Interviewer: The target is a cytochrome b5 heme-binding domain-containing protein from Rhabditida.

Its sequence is: MTLAELRKYDGVRDEHILFALNGTIYDVSRGRMFYGPGGPYGAMAGRDATRALGTMDVKDVRDEWDDHETLTSDQKETANEWEASFKYKYPTVGKLIREGDARTDYGGAVSAIPA

The starting minibinder is: NNEEEEKEVLKSLARIMLYKLFSKLKKGEISMSTFLSQLEIIVSIFVELGVTEEDMKELVEEVRRKF

Structure prediction before any mutation:
């Protein structure tokens, strides 16, 4: 799904809460107290959270595509460590793509959220 | 069983991240304010992932003692 498609899943416009981390989209709806509206990490909801988690500045999310090139190797390693942790608890629902990219056939949010 | 294994893996990942955070503070690479903010983020997210608050307190103290 694109960034524009992902933005809907912020726990307000849609009950599901998704964010992208290292290009993989995680369904974090189970953590609504943290990632939902009013939660301490709600800025990442419906966003690419890689920079926020890599820098541990949880409001550092970009409105545009983030290629992550300004992250240091240590910050990228931190994002990878977070991703390893999230994989144990949260289902994956798709891949983050640019507008106009060929879609990956992972089923996306449609497949993980009742069709 | 599987929950205990997941918790132990999560604790191992948390330990690594805590160690790196304390190391940065000791080296002067981050301020005390930044350290405390990032410590809170690590602790709260791992608690949400299923590591208990008690386990996180013990991990923080374990790592702190190494510095």
């Amino acid at each position: 799904m694109t960034l524009a498609e992902l933005r809907k899943y912020d726990g307000v416009r849609d009950e599901h809460i998704l964010f992208a981390l290292n290009g993989t989209i995680y369904d974090v709806s189970r953590g609504r107290m943290f990632y939902g509206p009013g939660g301490p990490y709600g800025a990442m909801a419906g966003r690419d959270a890689t920079r926020a988690l890599g820098t541990m500045d949880v409001k550092d999310v970009r409105d545009e595509w983030d290629d992550h090139e300004t992250l240091t190797s240590d910050q990228k390693e931190t994002a990878n460590e977070w991703e390893a942790s999230f994989k144990y608890k949260y289902p994956t629902v798709g891949k983050l793509i640019r507008e106009g990219d060929a879609r990956t056939d992972y089923g996306g949010a449609v497949s993980a959220i009742p069709a | 069983n599987n929950e205990e294994e997941e918790k132990e893996v999560l604790k191992s990942l948390a330990r690594i991240m805590l160690y790196k955070l304390f190391s940065k503070l000791k080296k002067g690479e981050i301020s005390m304010s930044t350290f405390l903010s990032q410590l809170e983020i690590i602790v709260s997210i791992f608690v949400e992932l299923g590591v208990t608050e008690e386990d996180m307190k013990e991990l923080v103290e374990e790592v702190r003692r190494k510095f």

All structures and outcomes here come from computation rather than from experiment.

The first mutant changes binder Leu13 to Ile and Glu40 to Lys. Leu13 rests against target Ala84 and Ser85, while Glu40 only grazes target Tyr41. What happens?

Designer: The pair is predicted to be advantageous and becomes the running best. Ile13 keeps both contacts and adds target Glu81, while Lys40 stays peripheral. The branched isoleucine may fit the target helix better, but neither substitution is tested alone.

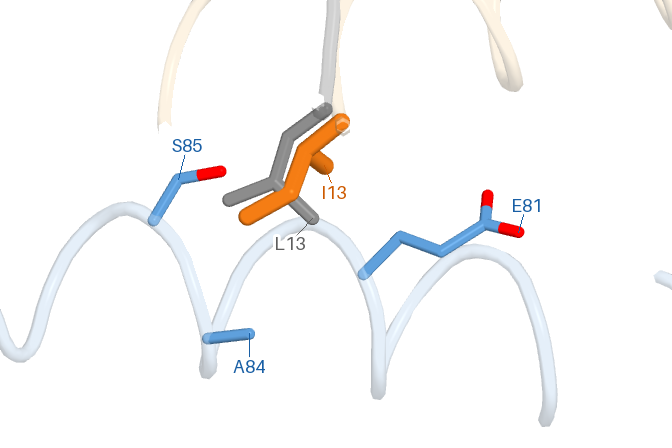
Binder Leu13 to Ile, with the old side chain gray, the new one orange, and target Glu81, Ala84 and Ser85 blue. In every panel, a dashed line is a polar contact in that particular model; the discussion ignores those that don't recur across predictions.

Interviewer: In the binder's second helix, Ile45 sits against target Tyr41, Trp82 and Phe86. What about Ile45 to Trp?

Designer: It is predicted to be severely damaging and is dropped. The tryptophan keeps those neighbors, reaches target Met44, Leu53 and Val58, and hydrogen-bonds to Tyr35. Added contacts do not explain the loss, though the large ring may strain the fit.

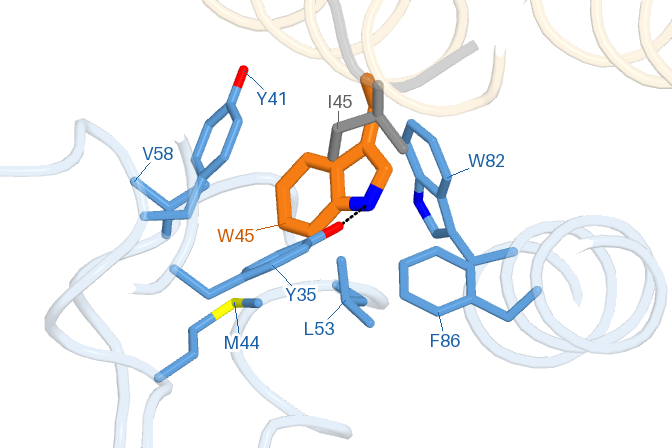
Binder Ile45 to Trp among target Tyr35, Tyr41, Trp82 and Phe86.

Interviewer: And binder Gln38 to Leu with Leu49 to Ser? Gln38 touches target Met56 and hydrogen-bonds to the Thr55 backbone; Leu49 meets target Ser85, Phe86, Lys89 and Tyr90.

Designer: This mutant is predicted to be severely damaging, so the running best stands. No reliable binding arrangement emerges. Small, polar serine probably cannot fill leucine's space, although the substitution at 38 could also contribute.

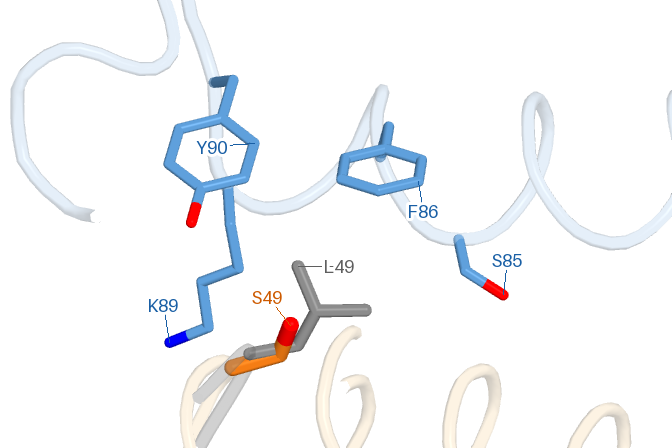
Binder Leu49 to Ser, overlaid on the earlier pose, with target Ser85, Phe86, Lys89 and Tyr90.

Interviewer: In the binder's first helix, Glu6 and Val9 both lean on target Tyr88. How do Glu6 to Asp and Val9 to Ile fare?

Designer: They are predicted to be tolerated, with little change, and are not kept. Both still touch Tyr88, suggesting that this edge accepts small differences in size.

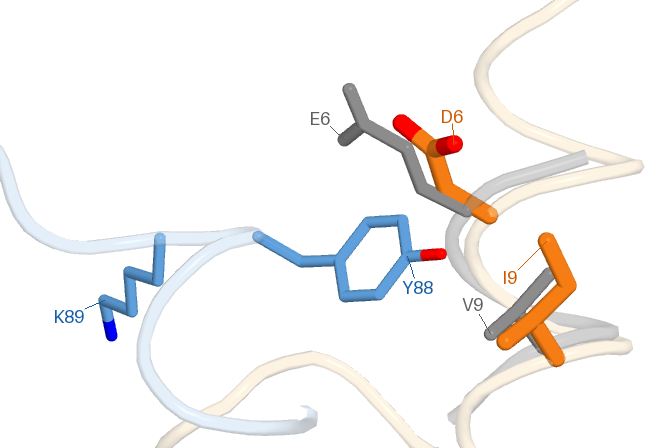
Binder Glu6 to Asp and Val9 to Ile beside target Tyr88 and Lys89.

Interviewer: What does binder Gln38 to Arg do, where glutamine meets target Met56 and the Thr55 backbone?

Designer: It is predicted to be tolerated, without a gain, so glutamine stays. Arginine keeps Met56 but gives up the hydrogen bond, and binder Ile13 loses target Ser85. That bond appears dispensable.

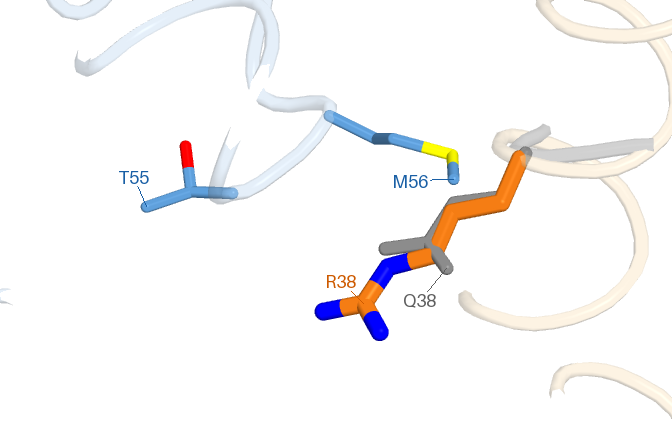
Binder Gln38 to Arg beside target Thr55 and Met56.

Interviewer: And binder Glu6 to Gln, against target Tyr88?

Designer: The prediction is neutral, and the running best is unchanged. Gln6 still touches Tyr88, while binder Ser44 loses a contact with target Phe34. Simply removing the negative charge seems to achieve little.

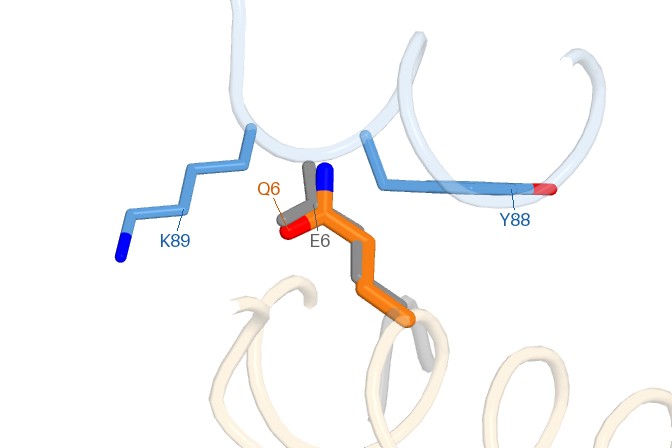
Binder Glu6 to Gln near target Tyr88 and Lys89.

Interviewer: Binder Met17 lies against target Glu81 and Trp82, and binder Ser44 touches target Phe34 and hydrogen-bonds to Tyr41. What of Met17 to Tyr with Ser44 to Ile?

Designer: Together they are predicted to be highly damaging, and neither is retained. The binder cannot be placed with confidence. A rigid ring may fit poorly where methionine can flex, and isoleucine lacks serine's hydroxyl, but their effects cannot be separated.

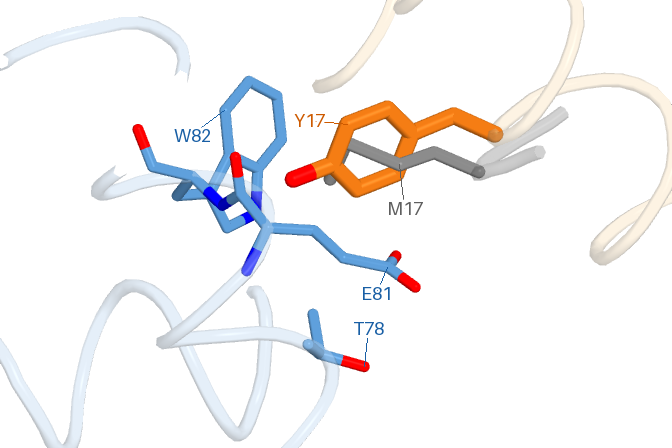
Binder Met17 to Tyr with target Thr78, Glu81 and Trp82.

Interviewer: Binder Lys20 forms salt bridges with target Asp74, Glu77 and Glu81. How does Lys20 to Arg compare?

Designer: Arginine is predicted to be tolerated but no better, so lysine remains. It preserves the bridges and adds a hydrogen bond to target Thr78, while binder Ser44 loses target Phe34. Positive charge is probably what this acidic patch needs, and either residue supplies it.

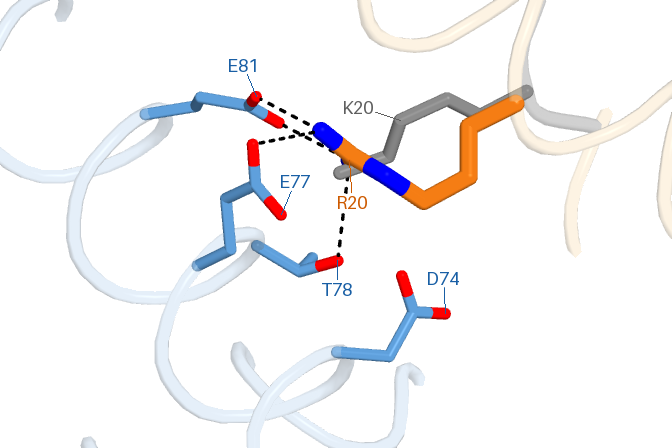
Binder Lys20 to Arg facing target Asp74, Glu77, Thr78 and Glu81.

Interviewer: What about binder Ile41 to Tyr and Ile42 to Trp? Ile41 contacts target Tyr41, Met56 and Val58, and Ile42 contacts target Met56 and Trp82.

Designer: Heavy damage is predicted, and the mutant is discarded. Its placement is too uncertain to assign contacts. Neighboring aromatic rings may be too bulky to let the second helix settle against the target.

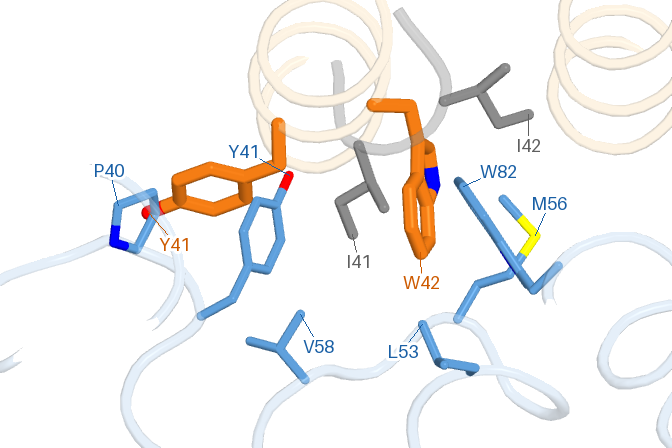
Binder Ile41 to Tyr and Ile42 to Trp among target Tyr41, Met56, Val58 and Trp82.

Interviewer: Binder Ile16 only brushes target Glu81. Does Ile16 to Thr matter?

Designer: It is predicted to be tolerated, with no real difference, and is not adopted. Threonine stays just as marginal, although binder Ile13 loses target Ser85. Position 16 probably contributes little to the interface.

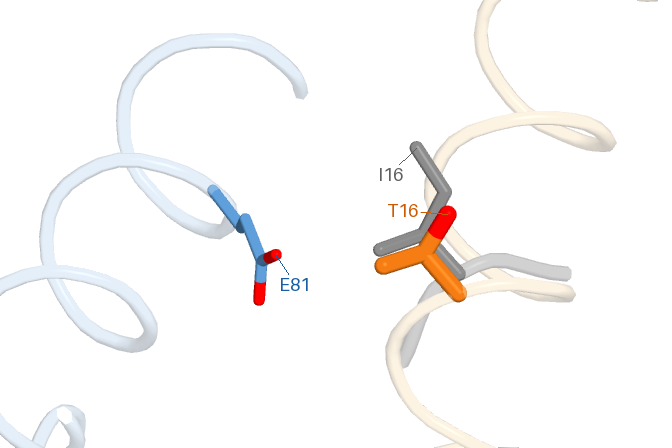
Binder Ile16 to Thr near target Glu81.

Interviewer: What happens with binder Glu6 to Arg, reversing the charge beside target Tyr88?

Designer: This is predicted to be advantageous and gives a new running best. Arg6 still rests on Tyr88. Elsewhere, binder Glu48 gains contact with target Tyr35 and Tyr90, including a hydrogen bond to Tyr35, while binder Ser44 loses target Phe34. Since glutamine makes no difference, a positive charge near the aromatic ring may be what helps.

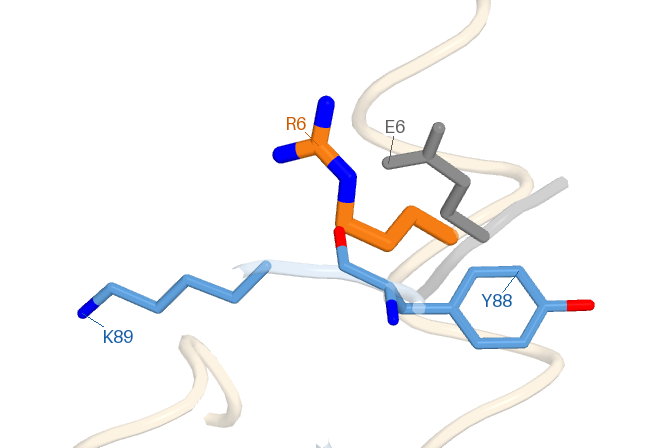
Binder Glu6 to Arg beside target Tyr88 and Lys89.

Interviewer: Binder Arg6 now touches target Tyr88, and binder Leu10 touches target Ser85 and Tyr88. How about Arg6 to Met with Leu10 to Met?

Designer: The combination is predicted to be damaging and is set aside. The methionines keep the same partners, so contacts offer no explanation. Losing the charge or leucine's branched shape could be responsible.

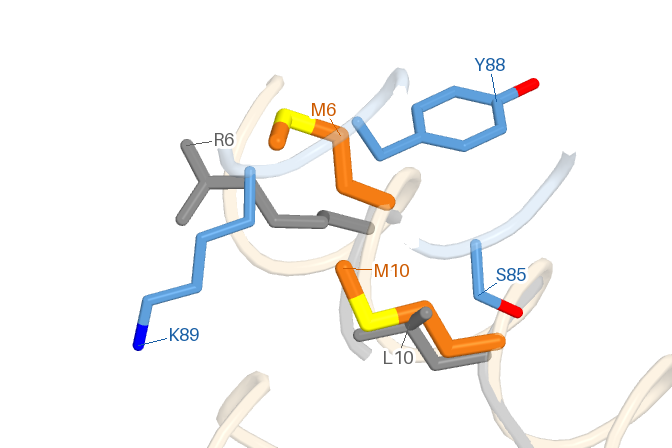
Binder Arg6 to Met and Leu10 to Met with target Ser85, Tyr88 and Lys89.

Interviewer: And binder Lys40 to Leu with Ile45 to Lys? Lys40 skims target Tyr41, while Ile45 nestles among target Tyr41, Trp82 and Phe86.

Designer: That is predicted to be severely damaging, and the running best holds. Leu40 has no lasting contact. Lys45 hydrogen-bonds to target Tyr35 but loses Phe86, and binder Glu48 loses its salt bridge to target Lys89. Burying a charge among aromatic rings is the likely cost, although it is not isolated here.

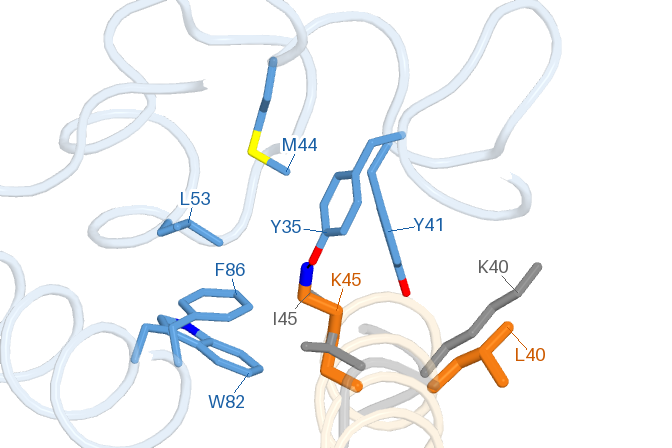
Binder Lys40 to Leu and Ile45 to Lys with target Tyr35, Tyr41, Trp82 and Phe86.

Interviewer: What of binder Val9 to Gly and Glu48 to Asp? Val9 touches target Tyr88. Glu48 contacts target Phe34, hydrogen-bonds to Tyr35 and Tyr90, and holds Lys89 through a salt bridge and a backbone hydrogen bond.

Designer: These are predicted to be advantageous, and both carry forward. Gly9 hardly reaches Tyr88, while Asp48 preserves all of glutamate's interactions. A shorter acid might make them with less flexibility to lose, but the contacts do not reveal which substitution helps.

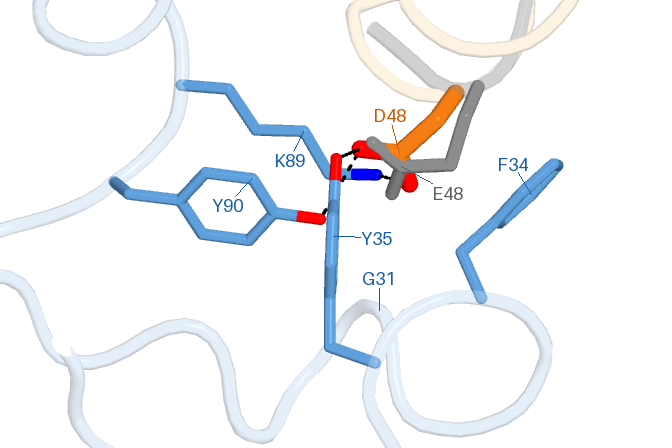
Binder Glu48 to Asp among target Phe34, Tyr35, Lys89 and Tyr90.

Interviewer: Binder Ile13 meets target Glu81, Ala84 and Ser85, and binder Lys24 pairs with target Asp74. What follows from Ile13 to Val and Lys24 to Phe?

Designer: The mutant is predicted to be highly damaging and is rejected. The binder shifts, putting Val13 against target Met56, Thr78, Glu81 and Trp82. Phe24 finds no stable partner, and binder Lys20 loses its bridges to target Asp74 and Glu77. The lost charge, the smaller side chain at 13, or both may let the helix slip.

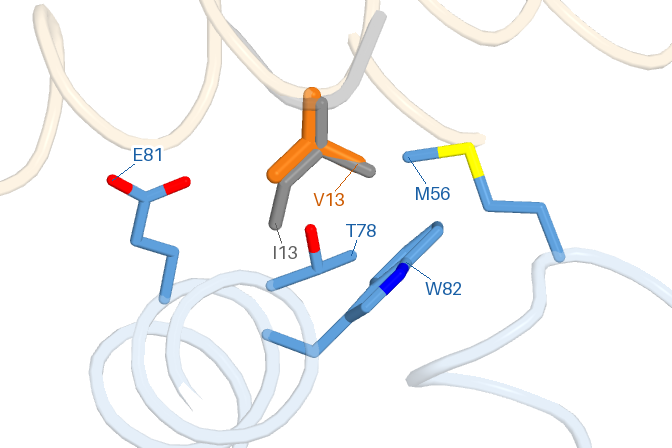
Binder Ile13 to Val, with the old binder overlaid on the new pose, near target Met56, Thr78, Glu81 and Trp82.

Interviewer: How about binder Arg6 to Val and Ser44 to Leu? Arg6 lies on target Tyr88, and Ser44 hydrogen-bonds to target Tyr41.

Designer: They are predicted to be damaging, so neither stays. Val6 keeps Tyr88, and Leu44 touches target Tyr41 without the hydrogen bond, while binder Ile41 loses contact with that ring. The missing charge or the missing hydroxyl could account for it.

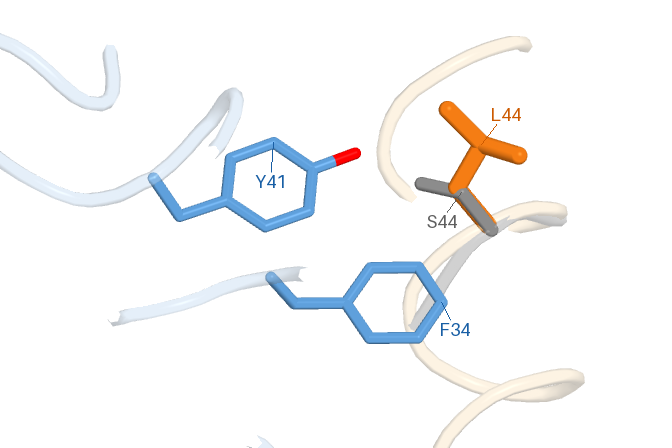
Binder Ser44 to Leu beside target Phe34 and Tyr41.

Interviewer: And binder Asn2 to Met with Gln38 to Arg? Asn2 has no persistent target contact, while Gln38 meets target Met56 and the Thr55 backbone.

Designer: The pair is predicted to be advantageous and becomes the running best. Met2 has no regular partner either, and Arg38 keeps only Met56, so the contacts leave the gain unexplained. Arg38 alone is neutral in an earlier design, so Met2 or the intervening substitutions may matter.

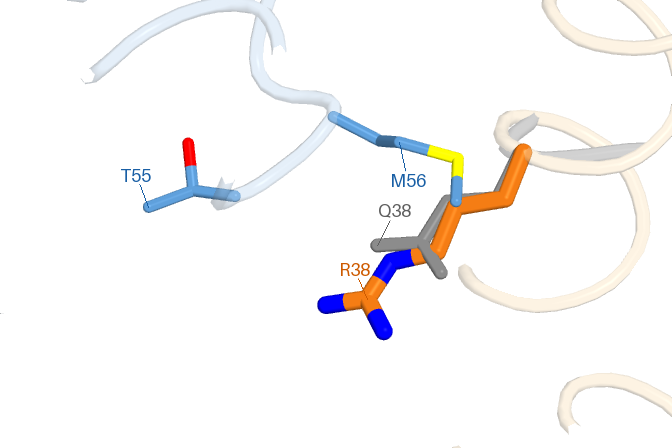
Binder Gln38 to Arg with target Thr55 and Met56.

Interviewer: Which design is best overall?

Designer: That one, which is predicted to be far better than the start and has a confidently modelled interface. It carries Asn2 to Met, Glu6 to Arg, Val9 to Gly, Leu13 to Ile, Gln38 to Arg, Glu40 to Lys and Glu48 to Asp.

Its sequence is: NMEEERKEGLKSIARIMLYKLFSKLKKGEISMSTFLSRLKIIVSIFVDLGVTEEDMKELVEEVRRKF

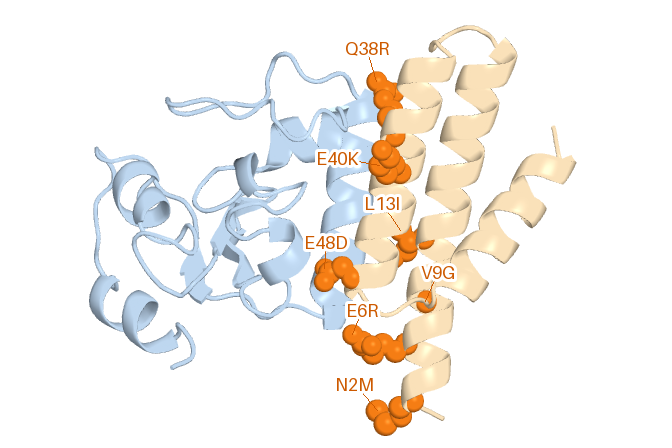
The final complex, with the target pale blue, the binder pale orange and side chains that differ from the start as orange spheres.

Interviewer: What does this target want from a binder?

Designer: The predictions favor a hydrophobic second helix, with binder Ile41, Ile42, Ile45, Phe46 and Leu49 covering target Tyr41, Met56, Trp82 and Phe86. Alongside it, they favor a small hydroxyl at binder position 44 for target Tyr41, and an acid at 48 for target Tyr35, Lys89 and Tyr90.

On the first helix, they favor binder Arg6 against target Tyr88, and nonpolar Leu10, Ile13 and Met17 along the target helix. Positive charges at binder positions 20 and 24 complement target Asp74, Glu77 and Glu81. Binder positions 9 and 16 look permissive, and 38 accepts glutamine or arginine.

The clearest thing to avoid is tryptophan at binder position 45. Paired substitutions also argue, less directly, against a charge there, large rings at 17, 41 and 42, serine at 49, hydrophobic replacements at 44, and giving up the positive charge at 6 or 24.